# A minibinder on the aromatic surface of an L,D-transpeptidase domain

The binder covered a stretch of strands and loops on an L,D-TPase catalytic domain-containing protein from Chloroflexota. This surface was rich in aromatic side chains, with aspartates among them and a helix at one edge. Nothing was tested at the bench: the structures and all effects on binding were computed.

Target sequence: MPTDTATATDTPWPTNTPKPYSAEQQKIPQTSSDLSGHWIDVNLSEQRLYAYDGATLVSSFLVSTGTSAHPTVTGTYAVYVKYVYTDMRGPGYYLPDVPYTMYFYQGYGIHGTYWHDNFGTPMSHGCVNMRTSEAEWVFNFSKVGTPVIVHY

Starting minibinder, 93 residues: MSEFEKLKEELGLNLLAPEFIELFKEMFNHYKKSEENKKKVINYIYGFAYGYPYGFEPKTPEIQDETMEKFKKRLKKIAKKRIKKLKKEEKKQ

Structure prediction before any mutation:
Amino acid sequence: MPTDTATATDTPWPTNTPKPYSAEQQKIPQTSSDLSGHWIDVNLSEQRLYAYDGATLVSSFLVSTGTSAHPTVTGTYAVYVKYVYTDMRGPGYYLPDVPYTMYFYQGYGIHGTYWHDNFGTPMSHGCVNMRTSEAEWVFNFSKVGTPVIVHY
Amino acid sequence: MSEFEKLKEELGLNLLAPEFIELFKEMFNHYKKSEENKKKVINYIYGFAYGYPYGFEPKTPEIQDETMEKFKKRLKKIAKKRIKKLKKEEKKQ
């Protein structure tokens, strides 16, 4: 993992992390034929995450995503790495042991949240915050390569 | 009203679980005599509360002393305890 604790410099992405989807597949903004299996839809306007299997809604959860000043990036992505627990850190901050983290684009992820309970209201600086047990469910529902579509 | 209580209101920290607020009160009060360190602590508390994508922002120099490392260890212990609590409580729902 990149280290943010040594200096006040940008920390590179984890090296050797496999890219789960091609750049072309990651460009599809809404719906595509690539959504035939398990996939995740994050509706920023609703503050809800939907878990689909093909066209079938399996479950949905209230979330807290990025504020208008620091929005969650829209687009078509895929889970590229998963951690049962991971530290989220940068120069001058530290969120230890963030549970059930699924990164889908650069440092943006879907994860459990132990520090606040304000789901349904945008609050983060870009990640999709979930209740911890619901993040666990999505973690077990998804795999590396699971499409993540983020939209308003 | 104390200086930390003003900070709590300014940053909206009432959204956090109380045990983190108490830890941050101790951290803030320890470092507040140095304006440089006070700013670093404020940025630390803000980043905890609102988060940033891994590795991107903010790029604020860390306080690097033994006391800050002790605060970070306490933070990690509180986080682990709270994760266990939340998993137990949420499964009962």

In the starting model, the binder's third helix and the following loop lay across target Tyr93, Tyr94, Trp115 and His125. Its fourth helix ran past target Pro96, Asp97 and Tyr114 to Ser133, while an early loop and the second helix also met target Trp115.

## The early loop and third helix

The first mutant carried L15K, at a binder loop leucine that rested against target Asn118 and Met123. Predicted affinity for this variant went up sharply, making it the running best. Lys15 kept both neighbours, while binder Tyr54 reached target Thr17 and Gly107, and binder Phe56 met target Tyr108. Lysine may have suited this partly polar site by pairing a hydrocarbon stem with a charged tip, although its own contacts did not explain so large a gain.

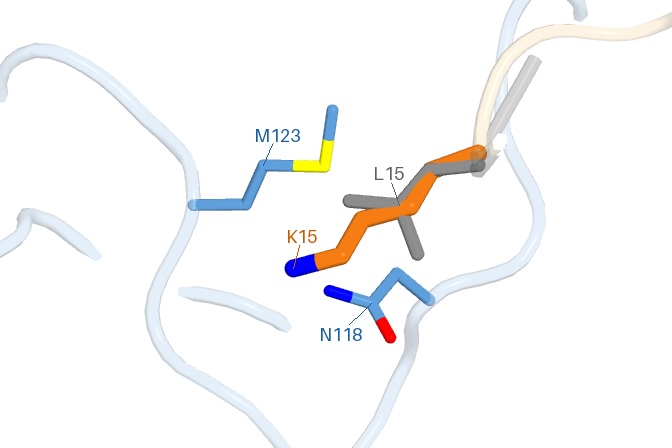
L15K beside target Asn118 and Met123, with the old side chain gray, the new one orange and target residues blue. In every panel, a dashed line is a polar contact in that particular model; the discussion ignores those that don't recur across predictions.

Y44F and Y46E changed the third helix, where Tyr44 touched target Gly92, Tyr93 and Tyr94, and Tyr46 leaned on target His125. In this variant, the modelled interaction was strengthened, and both replacements were carried forward. Phe44 stayed against the tyrosines and Glu46 against the histidine, and binder Lys80 gained a salt bridge to target Asp97. The hydroxyl at position 44 seemed dispensable, but neither replacement could be credited alone.

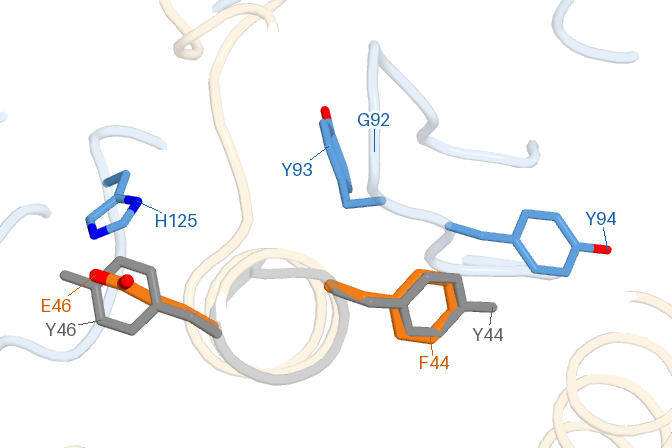
Y44F and Y46E with target Gly92, Tyr93, Tyr94 and His125.

## Along the target's tyrosines

K72E and A79L lay in the fourth helix, where Lys72 contacted target Tyr94 and Ala79 faced target Tyr114. As a result of the pair, much of the predicted affinity was lost. The binder could no longer be placed reliably, so there were no new contacts to interpret. Leucine may have crowded the tyrosine, or the charge reversal may have been unfavorable near the target's aspartates.

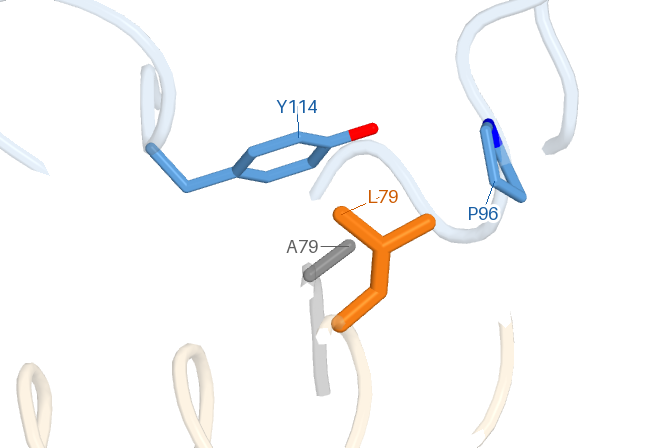
A79L with target Pro96 and Tyr114.

F44A removed the binder ring lying against target Tyr93 and Tyr94. According to the prediction, this mutant bound far worse than the running best. Ala44 only grazed target Gly92, and binder Phe48 left target Leu95, Tyr114 and Trp115 for the vacated tyrosines. A ring at position 44, whether tyrosine or phenylalanine, apparently both covered this patch and kept its neighbour in place.

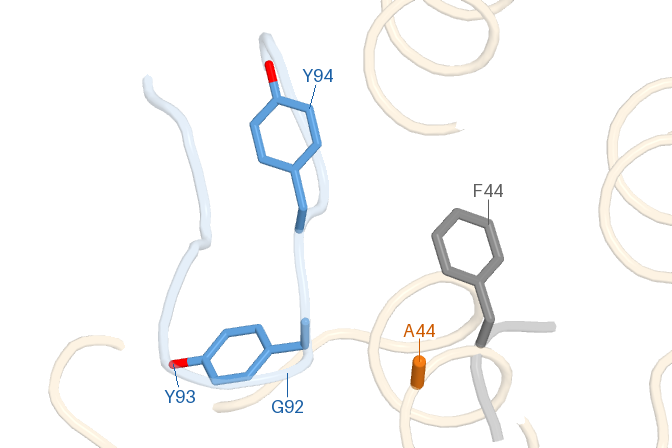
F44A with target Gly92, Tyr93 and Tyr94.

The next mutant combined F20M and Y52E. Binder Phe20 sat against target Tyr114 and Trp115, while binder Tyr52 touched target Tyr93 and His125, with a backbone hydrogen bond to the former. Predicted affinity went down steeply. Met20 retained only the tyrosine, and Glu52 lost the hydrogen bond and merely brushed its surroundings. Thinner packing at either site could have been responsible.

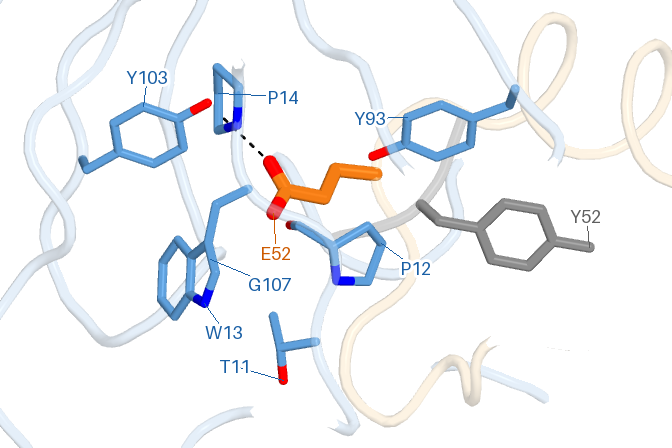
Y52E with target Thr11, Pro12, Trp13, Pro14, Tyr93, Tyr103 and Gly107.

A49Y and Y52L altered that same tyrosine along with binder Ala49, which made a backbone hydrogen bond to target Trp115. In this variant, the computed interaction was roughly preserved, and the running best stood. Tyr49 kept its bond and added target His116 and Met123, while Leu52 reproduced the old tyrosine's contacts. Position 52 may therefore have needed only hydrophobic bulk, though opposing effects could have cancelled.

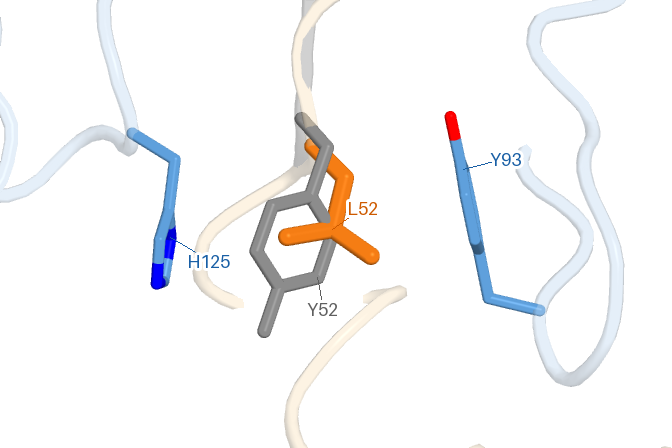
Y52L with target Tyr93 and His125.

A49G and K59W replaced the alanine bonded to target Trp115 and a binder loop lysine resting on target Pro91. With these replacements, a great deal of predicted affinity was lost. The binder shifted, both new residues made only glancing contact, and the hydrogen bond disappeared. Glycine, a poorer helix former than alanine or tyrosine, may have loosened the third helix, but the tryptophan's share could not be separated.

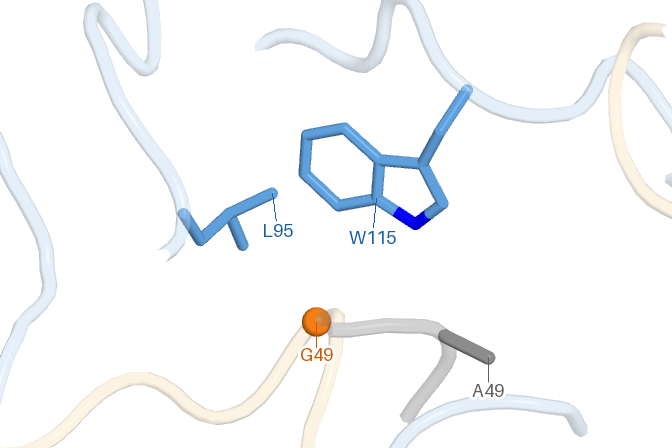
A49G with target Leu95 and Trp115, the old binder superimposed on the new pose.

## The fourth helix and the flanking loops

E46N and K76V involved binder Glu46, against target His125, and binder Lys76, which lay on target Pro96 and formed salt bridges with target Asp87 and Asp97. The prediction had this mutant binding far worse than the running best. Asn46 held no stable contact, and Val76 touched target Tyr94 and Pro96 but could not pair with the aspartates. Lost charge pairing was a plausible cause, though the asparagine may also have contributed.

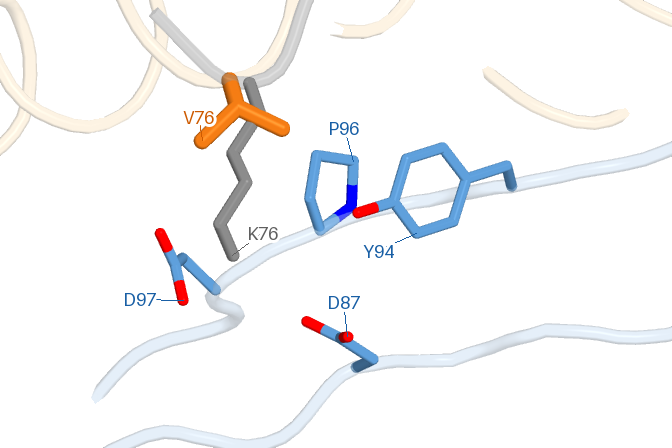
K76V with target Asp87, Tyr94, Pro96 and Asp97.

E62V and I83W changed a binder loop glutamate that skimmed target Gly92 and an isoleucine seated among target Tyr85, Asp97 and Tyr114. Predicted affinity for the variant fell a long way. Val62 settled on target Pro91 and Gly92. Trp83 kept target Tyr85 but traded its other partners for Pro99 and Thr132, and binder Lys80 lost its salt bridge. The indole was perhaps too large for the isoleucine's seat, although it was not tested alone.

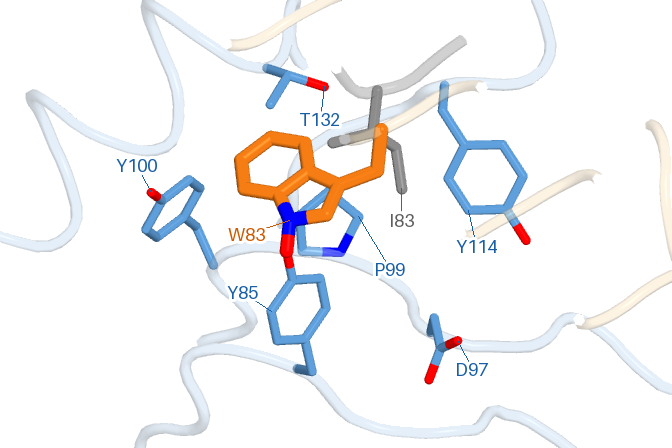
I83W with target Tyr85, Asp97, Pro99, Tyr100, Tyr114 and Thr132.

Y54P came together with R82K. In the running best, binder Tyr54 lay on target Pro12, Trp13 and Pro14, and binder Arg82 leaned on target Tyr114 and hydrogen bonded to its backbone. In this variant, the predicted interaction was strengthened, and both replacements were kept. Pro54 contacted target Tyr103 and Gly107, and binder Pro53 reached target Cys127. Lys82 stayed on the tyrosine without the hydrogen bond. Proline may have stiffened the loop in a complementary shape, but the gain belonged to the pair.

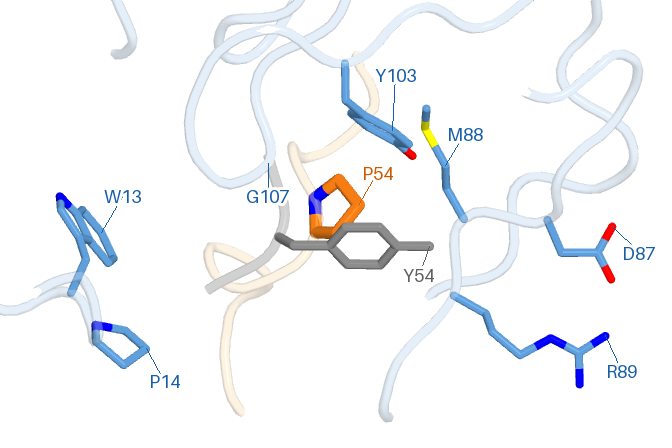
Y54P with target Trp13, Pro14, Asp87, Met88, Arg89, Tyr103 and Gly107.

K91E reversed a charge near the binder's C-terminus, where Lys91 just reached target Glu136. As a result, computed affinity toward the target was lost. Glu91 found no lasting partner, and some distant contacts slipped, including that of binder Pro53 with target Cys127. A weak attraction to the target glutamate had probably become a repulsion.

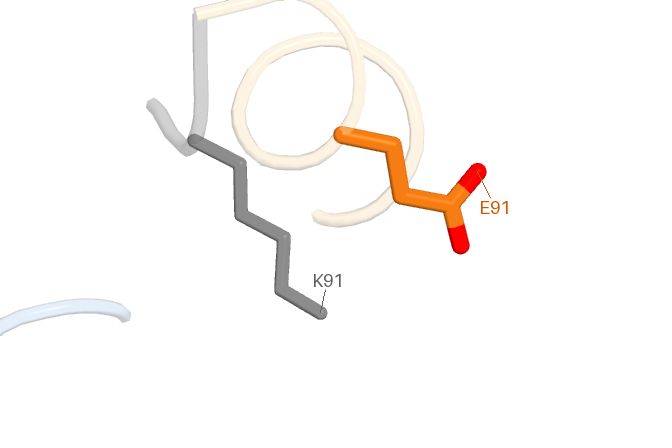
K91E, with the old binder superimposed on the new pose and no target residue near enough to draw.

E46N and E62Q substituted amides for the binder glutamates touching target His125 and Pro91, respectively. According to the prediction, this mutant bound far worse than the running best. Gln62 actually added contact with target Gly92 and a hydrogen bond to the backbone of target Gly90, whereas Asn46 scarcely reached the histidine. Both mutants containing E46N fared badly, suggesting that asparagine was too short, but so did both that removed Glu62.

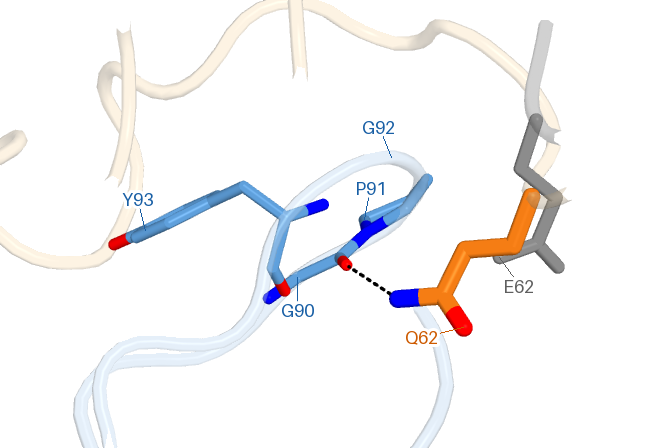
E62Q with target Gly90, Pro91, Gly92 and Tyr93.

## From target Asp97 to the helical edge

K80H replaced a binder lysine that now simply rested against target Asp97. Predicted affinity stayed about the same, and the replacement was not kept. His80 maintained the contact and added a hydrogen bond to the aspartate, so either polar side chain seemed adequate.

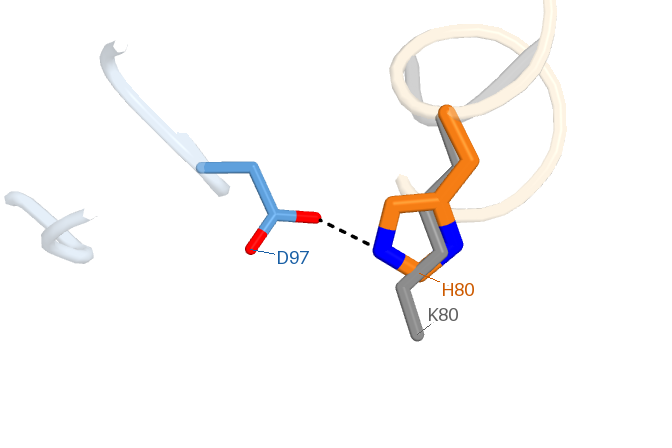
K80H with target Asp97.

K82I changed the binder lysine lying along target Tyr114. In this variant, the modelled interaction was greatly weakened. Ile82 still touched the ring, but binder Phe48 lost it, and binder Glu90 came close to the like-charged target Glu136. Arginine and lysine are both long, flexible and positive, so a branched, neutral residue may have upset the seating of the helix or the local charge balance.

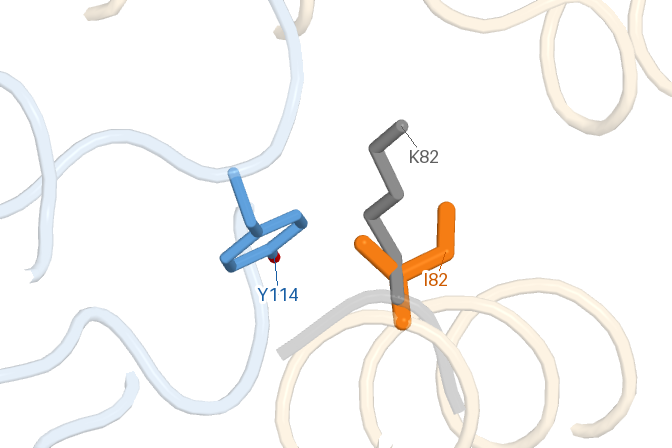
K82I with target Tyr114.

I83V and E90Q altered the isoleucine among target Tyr85, Asp97 and Tyr114, and a glutamate that touched target Arg131 and hydrogen bonded to target Thr132 and Ser133. As a result of the pair, predicted affinity was lost. Val83 no longer reached the aspartate, and Gln90 only leaned on the serine, its hydrogen bonds gone. A carboxylate probably suited the backbone amides at the start of the target helix better, though the smaller valine may have cost something too.

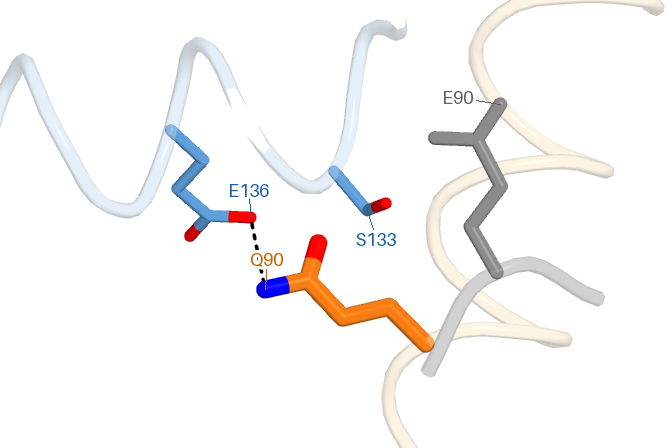
E90Q with target Ser133 and Glu136, the old binder superimposed on the new pose.

## The whole interface

The best design carried L15K, Y44F, Y46E, Y54P and R82K. It was predicted to bind far better than the start, with a confidently modelled interface.

Final sequence: MSEFEKLKEELGLNKLAPEFIELFKEMFNHYKKSEENKKKVINFIEGFAYGYPPGFEPKTPEIQDETMEKFKKRLKKIAKKKIKKLKKEEKKQ

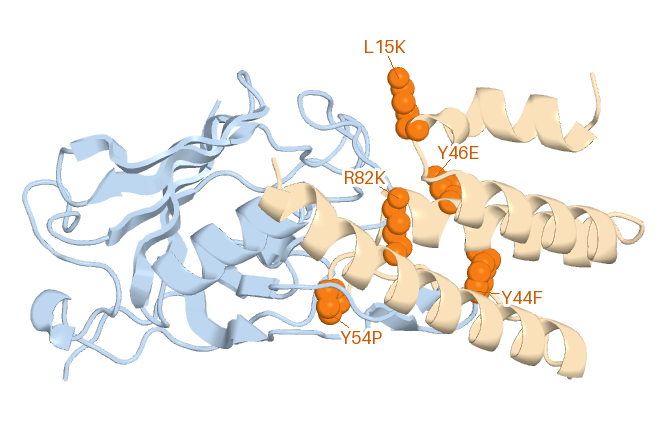
The final complex, with the target pale blue, the binder pale orange and side chains differing from the start as orange spheres.

The predictions favored a binder with an aromatic ring at position 44 beside target Tyr94, and retained Phe20 and Phe48 against target Tyr114 and Trp115. Binder residues 49 to 52 supplied backbone hydrogen bonds, with tyrosine or leucine acceptable at 52. Lysine was favored at 15, while Glu46 and Pro54 were supported only within pairs. Along the fourth helix, the preferred pattern was Lys76 facing the target aspartates, a small residue at 79, lysine or histidine at 80, a long positive side chain at 82, isoleucine at 83 and glutamate at 90.

The clearest things to avoid were alanine at binder position 44, isoleucine at 82 and, less severely, an acid at 91. On the weaker evidence of paired replacements, the predictions also disfavored asparagine at 46, glycine at 49, an acid at 52, extra bulk at 79 or 83, and removal of the charge at 62, 76 or 90.